Nanobody design against a DUF3108 protein from Massilia

The target is a DUF3108 domain-containing protein from Massilia, possibly a single domain of it. The site is a surface made mostly of strands, where small side chains such as alanine lie among arginines and other polar residues.

Target sequence: MAEPPPPETEGDVATTRVPNTYRVTPPPSGRIDYRLTRSAPGGAPQDAGQASMAWRSDGNRYTVALDGVLGTLASDGRVDDAGIAPDRARRAVGTGQATTTFDRAAGTIMRAQGGADQLVPGSQDPASLLLQLAGIGLGDARQVKDELEFWVGGAGGAGVERYQVLGPERIETGAGPLDTVRLARMAEHGAPLLELWLAPQHAWMPVQLRLTDADGTVSTQTLAAIAIEAVQEE

The binder is a 118-residue nanobody with three binding loops, CDR1 to CDR3.

Starting design: QVQLQESGGGLVQAGGSLRLSCAASGYFSFLYPSGWYRQAPGKEREFVAAINIIGSTEYADSVKGRFTISRDNAKNTVYLQMNSLKPEDTAVYYCAASDGFDDVFDYWGQGTQVTVSS

The predicted pose of the binder on its target:
């Protein structure tokens, strides 16, 4: 007698309340300076100044700061078995800041505006996610395929973010052409579109970020200069 | 291997202006907290100005309205614009920075002399 074939397995279970974990090797400390451009809907890109990203990691702790298409953000925390593990995320708001706290003892992500969400292994904030993505590439580049999924504690609360891996793309930068892997954040119709270009030759760090707003405005930050701490070889 | 280097000090008459610069080398970034301190002969080092990781600034009461801390991320440089200088501002000025892991400044420059004559 024959059993019916099992139902097709999909990644839906991994993309709901408890995303999969990944092998993560935190990137070496470094900084990236970006040239920022902006185009109005239907318009040509115009120089819009500069953007920056800086990060430190000693294997146990990390910090990251950025100022660019995602706003002015900072994140600090530790490294655990699921990778980059935020303790605190900060975003500039007017002349002050909003803070999201990852309380691992309580198992909660505390929103700046009040309220809490569940904290699960591998939870990220919008800034730490850039280090987590780099760490996934460094941990095992074969993981950077198909779709990546994260629990992300943002300003409005925590939720699942999914990133489609669109594949290799060679881009022009201020430091010359680079081979990258392009990712796009999946979003509802009308929501902002975020795209990331990770460069394997630069520790899988995002050398280009592009944000397309709902009104069609496109802001792009592209590598102008990069410095990464040299890793001692044994 | 963080190295901080101040420049822009010198001799200036009271009422004048100077702009101090502090550059960092390597992978260090002034997106992390940094600041300026000063030390006059025979006195303790005192806080002058700071800028935090989110870009908010703080000043000692004695310099508010006259001094401005700023940073240029593209040049990886932090500045102290000093206006309406007084003889009491005479000191060695030090750039200081955090590595982001604790609440104290762990990295210090060698200092640059500012002398304000009456």
């Amino acid at each position: 007698m024959a059993e019916p074939p099992p139902p097709e397995t999909e990644g839906d279970v991994a993309t709901t309340r408890v995303p999969n974990t990944y092998r993560v090797t935190p990137p070496p400390s470094g900084r990236i300076d970006y040239r920022l451009t902006r185009s109005a809907p239907g318009g040509a890109p115009q120089d819009a100044g500069q953007a920056s990203m800086a990060w430190r990691s000693d294997g146990n702790r990390y910090t990251v700061a950025l100022d660019g298409v995602l706003g002015t953000l900072a994140s600090d925390g530790r490294v655990d078995d699921a990778g980059i593990a935020p303790d605190r995320a900060r975003r500039a708001v007017g002349t002050g800041q909003a803070t999201t706290t990852f309380d691992r003892a309580a198992g909660t992500i505390m929103r700046a505006q009040g309220g809490a969400d569940q904290l699960v292994p591998g939870s990220q904030d919008p800034a730490s996610l850039l280090l987590q993505l780099a760490g996934i590439g460094l941990g095992d580049a074969r993981q950077v395929k198909d779709e990546l999924e994260f629990w992300v504690g943002g300003a409005g609360g925590a939720g699942v973010e999914r990133y489609q891996v669109l594949g290799p793309e060679r881009i022009e930068t201020g430091a010359g052409p680079l081979d990258t892997v392009r990712l796009a954040r999946m979003a509802e119709h009308g929501a902002p579109l975020l795209e990331l270009w990770l460069a394997p030759q630069h520790a899988w760090m995002p050398v280009q970020l592009r944000l397309t707003d709902a009104d069609g405005t496109v802001s792009t930050q592209t590598l102008a200069a990069i410095a990464i701490e040299a890793v001692q070889e044994e | 291997q963080v190295q901080l280097q101040e420049s822009g000090g010198g001799l200036v008459q009271a009422g004048g202006s100077l702009r101090l610069s502090c550059a960092a080398s390597g992978y260090f970034s002034f997106l992390y907290p940094s600041g300026w301190y000063r030390q006059a002969p025979g006195k303790e080092r005192e806080f002058v100005a700071a800028i935090n990781i989110i870009g908010s600034t703080e000043y000692a009461d004695s310099v508010k309205g006259r001094f401005t801390i700023s940073r240029d991320n593209a040049k990886n440089t932090v500045y102290l614009q000093m206006n309406s200088l007084k003889p009491e501002d005479t000191a060695v000025y030090y750039c200081a920075a955090s590595d982001g892991f604790d609440d104290v400044f762990d990295y210090w420059g060698q200092g640059t002399q500012v002398t304000v004559s009456s």

All structures and binding outcomes here come from a prediction model, not from measurement. Numbering is sequential along each chain and follows no antibody scheme. Every swap is in the binder and is made on the running best, initially the starting design.

Trial 1 is G26→V + Y27→T in CDR1. G26 makes a backbone hydrogen bond to target R31, and Y27 lies against target S29, G30, R56, A227 and E229. For this variant, the interface is predicted to bind no differently. Neither new residue keeps a steady contact, but the binder shifts and finds others, including a hydrogen bond from its N52 to target Q97. These may offset the losses. The starting design stays.

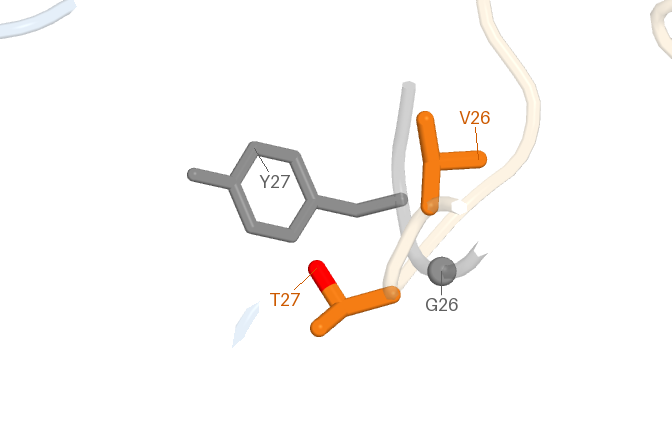
G26→V + Y27→T, with no target residue near enough to draw; close-ups show old side chains in gray, new ones in orange and target residues in blue. Only one of the repeated predictions is pictured each time, with dashes for its possible hydrogen bonds; the text counts only contacts that most of the models share.

Trial 2 is F101→L in CDR3, where the phenylalanine rests on target R56, S57, R61, Y62 and T63. With the running best as the baseline, the swap leaves predicted affinity about level. Leucine keeps target T63 and meets A74, S75 and D76, apparently trading one patch for another of similar worth. It is not kept.

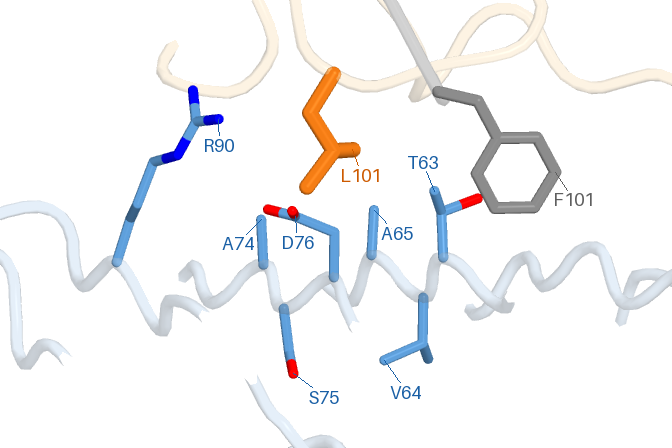
F101→L with target T63, A74, S75 and D76.

Trial 3 changes CDR2 by I53→L + I54→S. I53 touches target A65 and A74, and I54 touches target L73, R90 and A92. What follows for modelled binding is enhancement. The pose shifts, bringing L53 onto target T72, R90 and A92, and S54 onto target T95. Leucine seems to take over much of the nonpolar role of I54, leaving a small polar residue beside the target loop, though neither swap is tested alone. Both enter the running best.

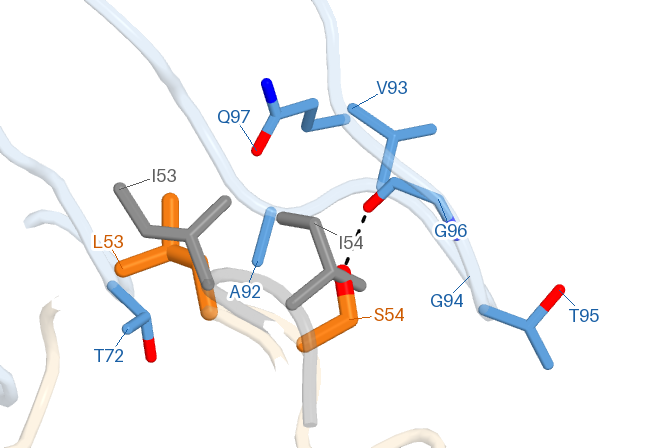
I53→L + I54→S with target T72, A92 and T95.

Trial 4 is P33→Q + N52→K + D99→S, one swap in each loop. P33 has no steady contact, N52 grazes target T95, and D99 now forms a salt bridge with target R56. This form of the binder is expected to grip far less tightly. No reliable pose emerges, so new contacts cannot be read. Losing the salt bridge, adding positive charge near an arginine-rich surface and freeing a proline-constrained loop could each contribute. All are dropped.

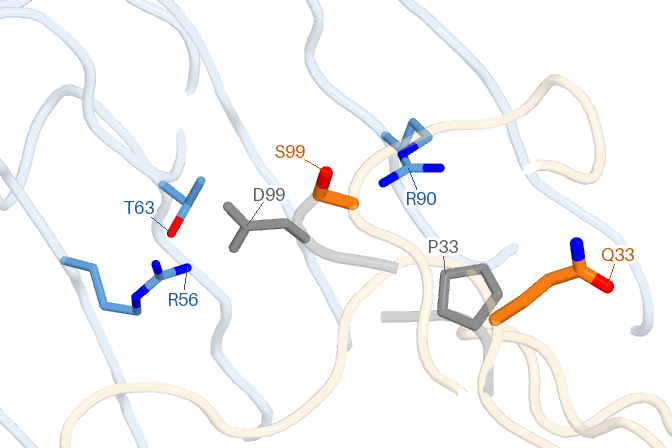
D99→S and P33→Q on the earlier pose, with target R56, T63 and R90.

Trial 5 returns to F101→L. In the current pose, F101 only brushes target D76 and R88. The predicted affinity conferred by the swap exceeds that of the running best. L101 settles against target A74, D76, R88, A89 and R90, and its backbone hydrogen bonds to R90. The smaller, branched side chain probably fits where the ring could not. A swap that was neutral in trial 2 thus helps after the CDR2 changes, and it is carried forward.

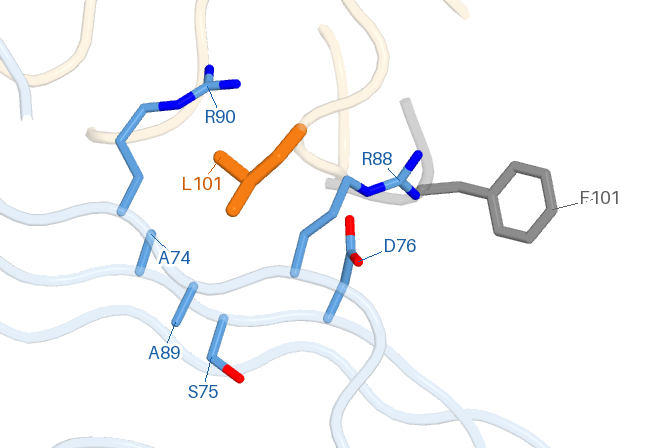
F101→L with target A74, D76, R88, A89 and R90.

Trial 6 is Y27→T alone. The tyrosine covers target S29, G30, A227 and E229 and hydrogen bonds to the backbone of E229. Modelled binding deteriorates versus the running best. Threonine hydrogen bonds to target R56 and E229 but loses A227, which suggests that polar bonds do not replace the ring's broad cover in this pose. Tyrosine stays.

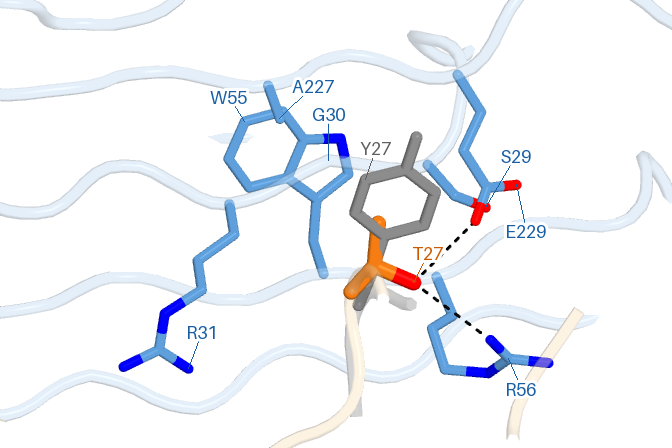
Y27→T with target S29, G30, R56, A227 and E229.

Trial 7 is S56→R in CDR2, where the serine hydrogen bonds to the backbone of target T95. For the arginine variant, predicted binding is essentially unchanged. The long side chain barely reaches target T95 and the bond is gone, so that bond probably contributes little. Serine is retained.

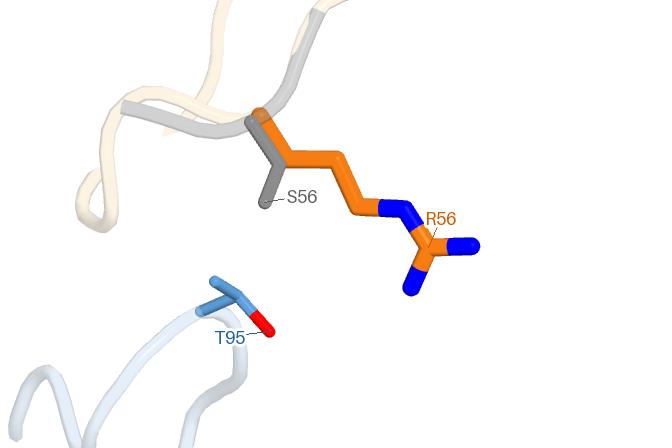
S56→R with target T95.

Trial 8 is Y27→F + N52→Q + G100→D. Y27 sits as in trial 6, N52 leans on target Q97, and G100 in CDR3 skims target D76. Against the running best, the combination raises predicted affinity. F27 gives up the hydrogen bond but keeps the ring's contacts and adds target R31. Q52 only grazes target Q97, while D100 lies against target D76 despite their like charges. The binder's L53 also gains target A74 and A92. Better nonpolar packing is a plausible cause, but no single swap can be credited. All three join the running best.

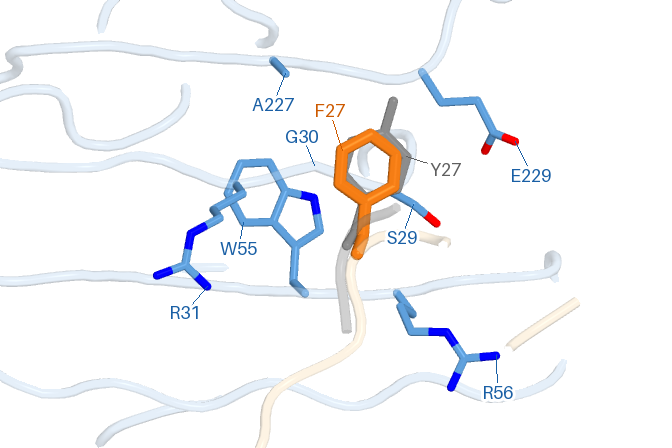
Y27→F with target S29, G30, R31, A227 and E229.

Trial 9 changes the binder by F28→Y + Q52→D. F28, in CDR1, lightly touches target R31 and R56, and Q52 lightly touches target Q97. The computed result is no net effect on binding. Y28 and D52 remain at the fringe, near target R56 and Q97 respectively, where an added hydroxyl or charge probably has little to act on. Neither is kept.

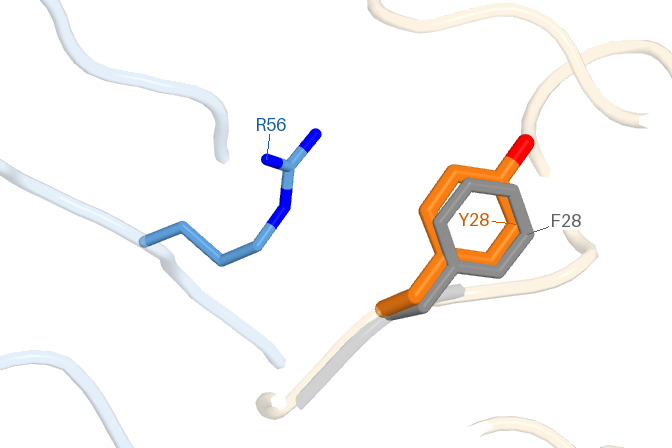
F28→Y with target R56.

Trial 10 is Q52→D + D99→E. Q52 has its faint contact with target Q97, and D99 its salt bridge with target R56. This form is predicted to grip the target about as tightly. D52 rests against target Q97, while the longer E99 loses the bridge and only brushes target R56 and T63. The bridge therefore looks dispensable, unless other contacts compensate. The running best is unchanged.

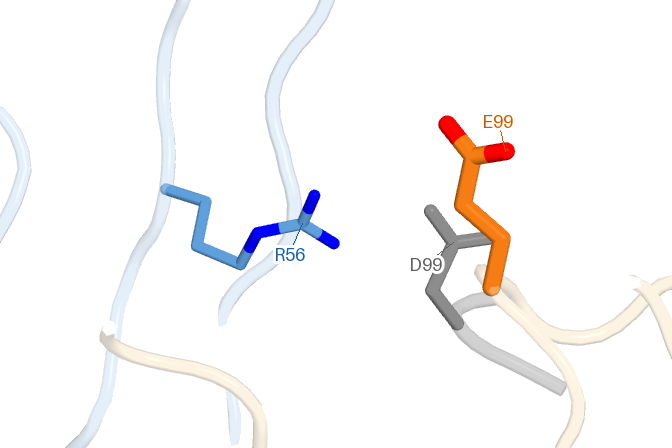
D99→E with target R56.

Trial 11 is F27→T, replacing a ring that spans target S29, G30, R31, A227 and E229. The expected affinity trails that of the running best. Threonine loses target R31 and A227, and the backbone hydrogen bond from the binder's framework N73 to target R31 also goes. As in trial 6, the side chain seems too short for the patch, and it is discarded.

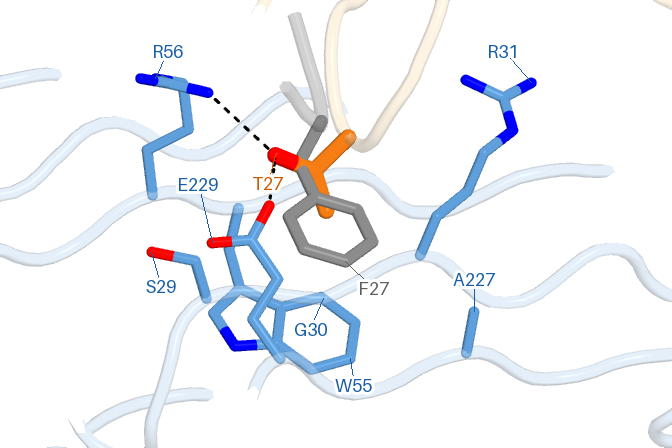
F27→T with target S29, G30, R31, A227 and E229.

Trial 12 is F27→H, starting from the same phenylalanine contacts. Predicted binding deteriorates sharply. Histidine keeps all but target R31 and adds a hydrogen bond to target E229, while binder N73 loses its bond to target R31 and binder L53 leaves target A74. Burying a more polar ring may be costly, but the contacts do not explain why it fares worse than threonine. Phenylalanine stays.

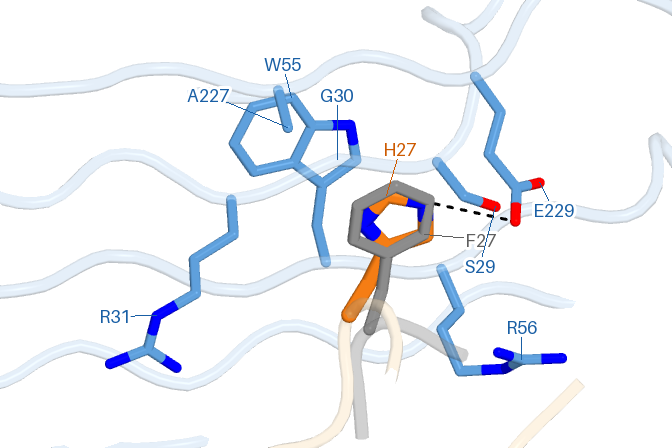
F27→H with target S29, G30, R31, A227 and E229.

Trial 13 is Y32→P + D102→G + D103→E. Y32, in CDR1, lies over target T63, A65 and A74 and hydrogen bonds to the backbone of target V64 and S75. In CDR3, D102 grazes target R88 and D103 forms a salt bridge with target R90. The variant's interface is modelled as binding far worse, and the binder cannot be placed with confidence. Proline lacks both the tyrosine's ring surface and its hydroxyl, a likely cost, although the CDR3 swaps may share the blame. None is kept.

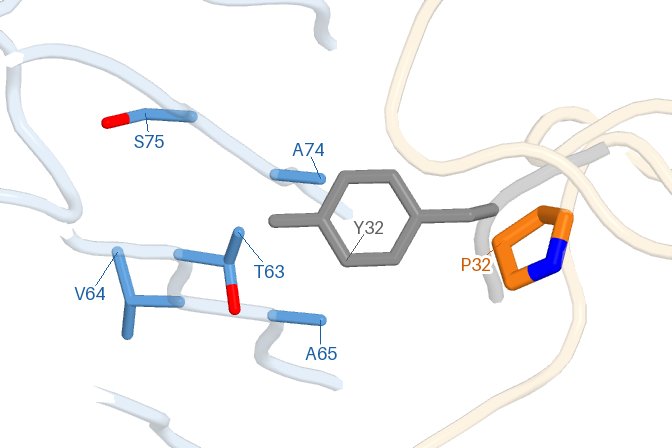
Y32→P on the earlier pose, with target T63, V64, A65, A74 and S75.

Trial 14 is S29→K + L53→V + L101→F. The binder's S29 skims target A54 and A65, and L53 contacts target T72, L73, A74, R91 and A92. L101 lies on target A74 and R88 to R90, with backbone hydrogen bonds to D76 and R90. Together the swaps greatly lower predicted affinity. Again there is no dependable pose. Phenylalanine at 101 was the poorer choice in trial 5, valine may be too short and lysine too bulky, but their effects cannot be separated. The running best stands.

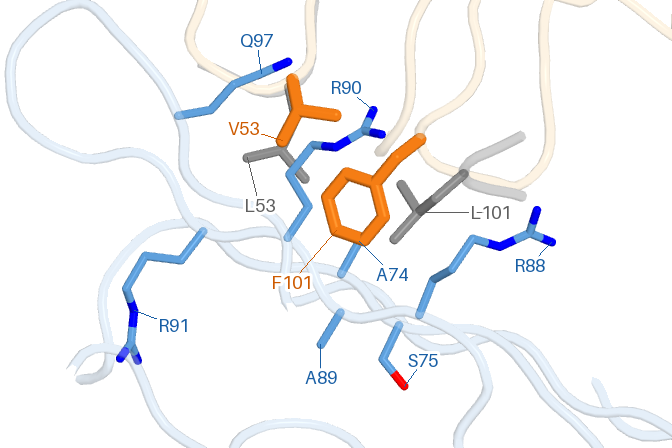
L101→F and L53→V on the earlier pose, with target A74, R88, R90, R91 and Q97.

Trial 15 changes only Y32→S, at the tyrosine that covers target T63, A65 and A74 and bonds to the backbone of V64 and S75. What follows for computed binding is severe impairment. Serine makes no steady contact, the pose shifts, and binder S54 comes away from target Q97. A hydroxyl evidently needs the ring to carry it to the target's strands, and the tyrosine probably anchors the whole pose. The swap is dropped.

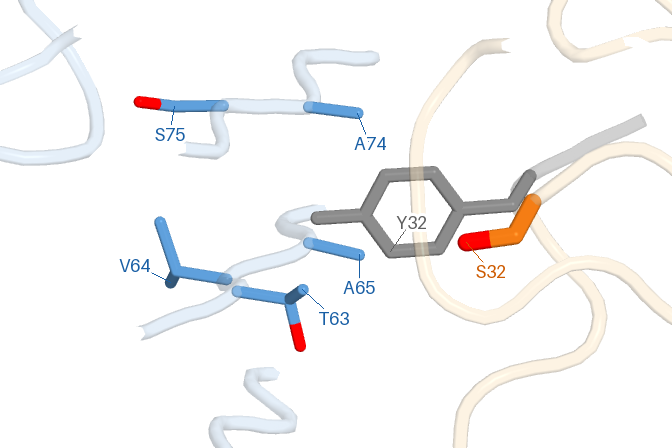
Y32→S with target T63, V64, A65, A74 and S75.

Trial 16 is Y32→R, replacing the same tyrosine and its contacts. The arginine form is predicted to grip far less tightly. R32 forms a salt bridge with target D76 but sits against the like charge of target R90. The pose moves, pulling binder F27 off its patch toward target R56, S57 and D58. Length and a new ion pair apparently cannot stand in for the tyrosine's ring and backbone bonds, so Y32 stays.

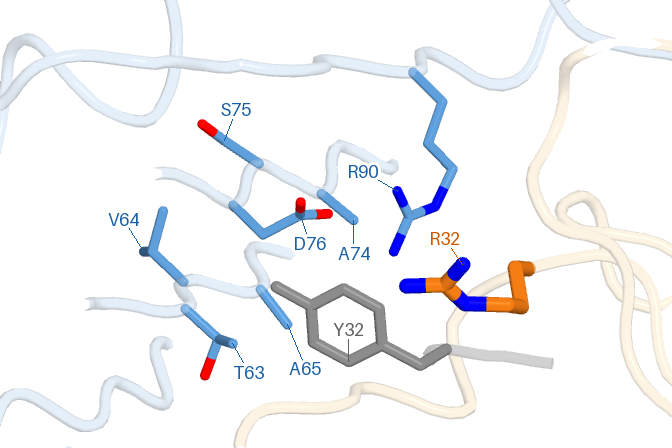
Y32→R with target T63, A65, A74, D76 and R90.

Trial 17 is L53→F, where leucine nestles against target T72, L73, A74, R91 and A92. The modelled affinity falls short of the running best. Phenylalanine keeps these contacts and adds target R90, but binder S54 loses its packing and backbone bond with target Q97, and binder F27 loses target R31. The extra bulk may nudge the binder out of place. Leucine is retained.

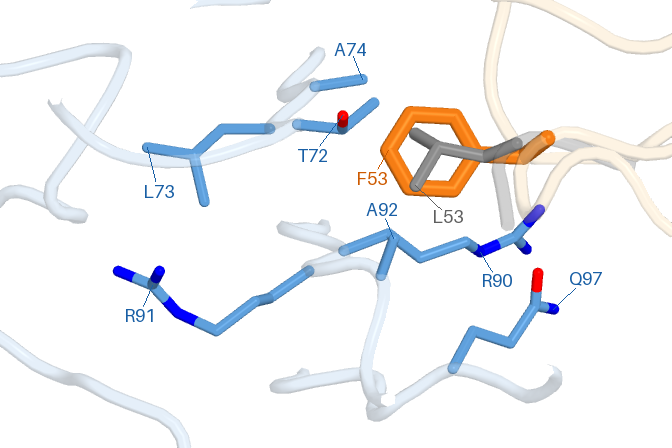
L53→F with target T72, L73, A74, R90, R91, A92 and Q97.

The overall best is the design from trial 8, carrying Y27→F + N52→Q + I53→L + I54→S + G100→D + F101→L. It is predicted to bind far better than the start, and its modelled interface is confident.

Final design: QVQLQESGGGLVQAGGSLRLSCAASGFFSFLYPSGWYRQAPGKEREFVAAIQLSGSTEYADSVKGRFTISRDNAKNTVYLQMNSLKPEDTAVYYCAASDDLDDVFDYWGQGTQVTVSS

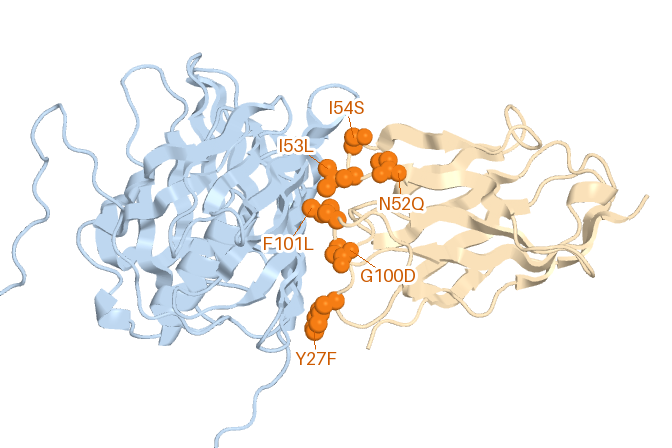
The final complex, with the target pale blue, the binder pale orange and side chains that differ from the start as orange spheres.

The predictions favor a binder whose interface rests on two aromatic rings and two leucines. Position 32 wants tyrosine, covering target T63, A65 and A74 while bonding to the strand backbone. Position 27 wants a large, mostly nonpolar ring, phenylalanine or tyrosine, across target S29, G30, A227 and E229. Leucine suits position 53, between target T72 and A92, and position 101, against target A74 and R88 to R90.

Around this core, the favored design has a serine at 54 bonding to target Q97, and aspartates at 99 and 103 paired with target R56 and R90, though none is tested alone. Binder positions 28, 52 and 56 appear tolerant of the swaps that left the pose intact. In the final pose, the predictions argue against serine or arginine at 32, threonine or histidine at 27, and phenylalanine at 53 or 101. A new hydrogen bond or salt bridge does not make up for the loss of a well-fitted ring on this target.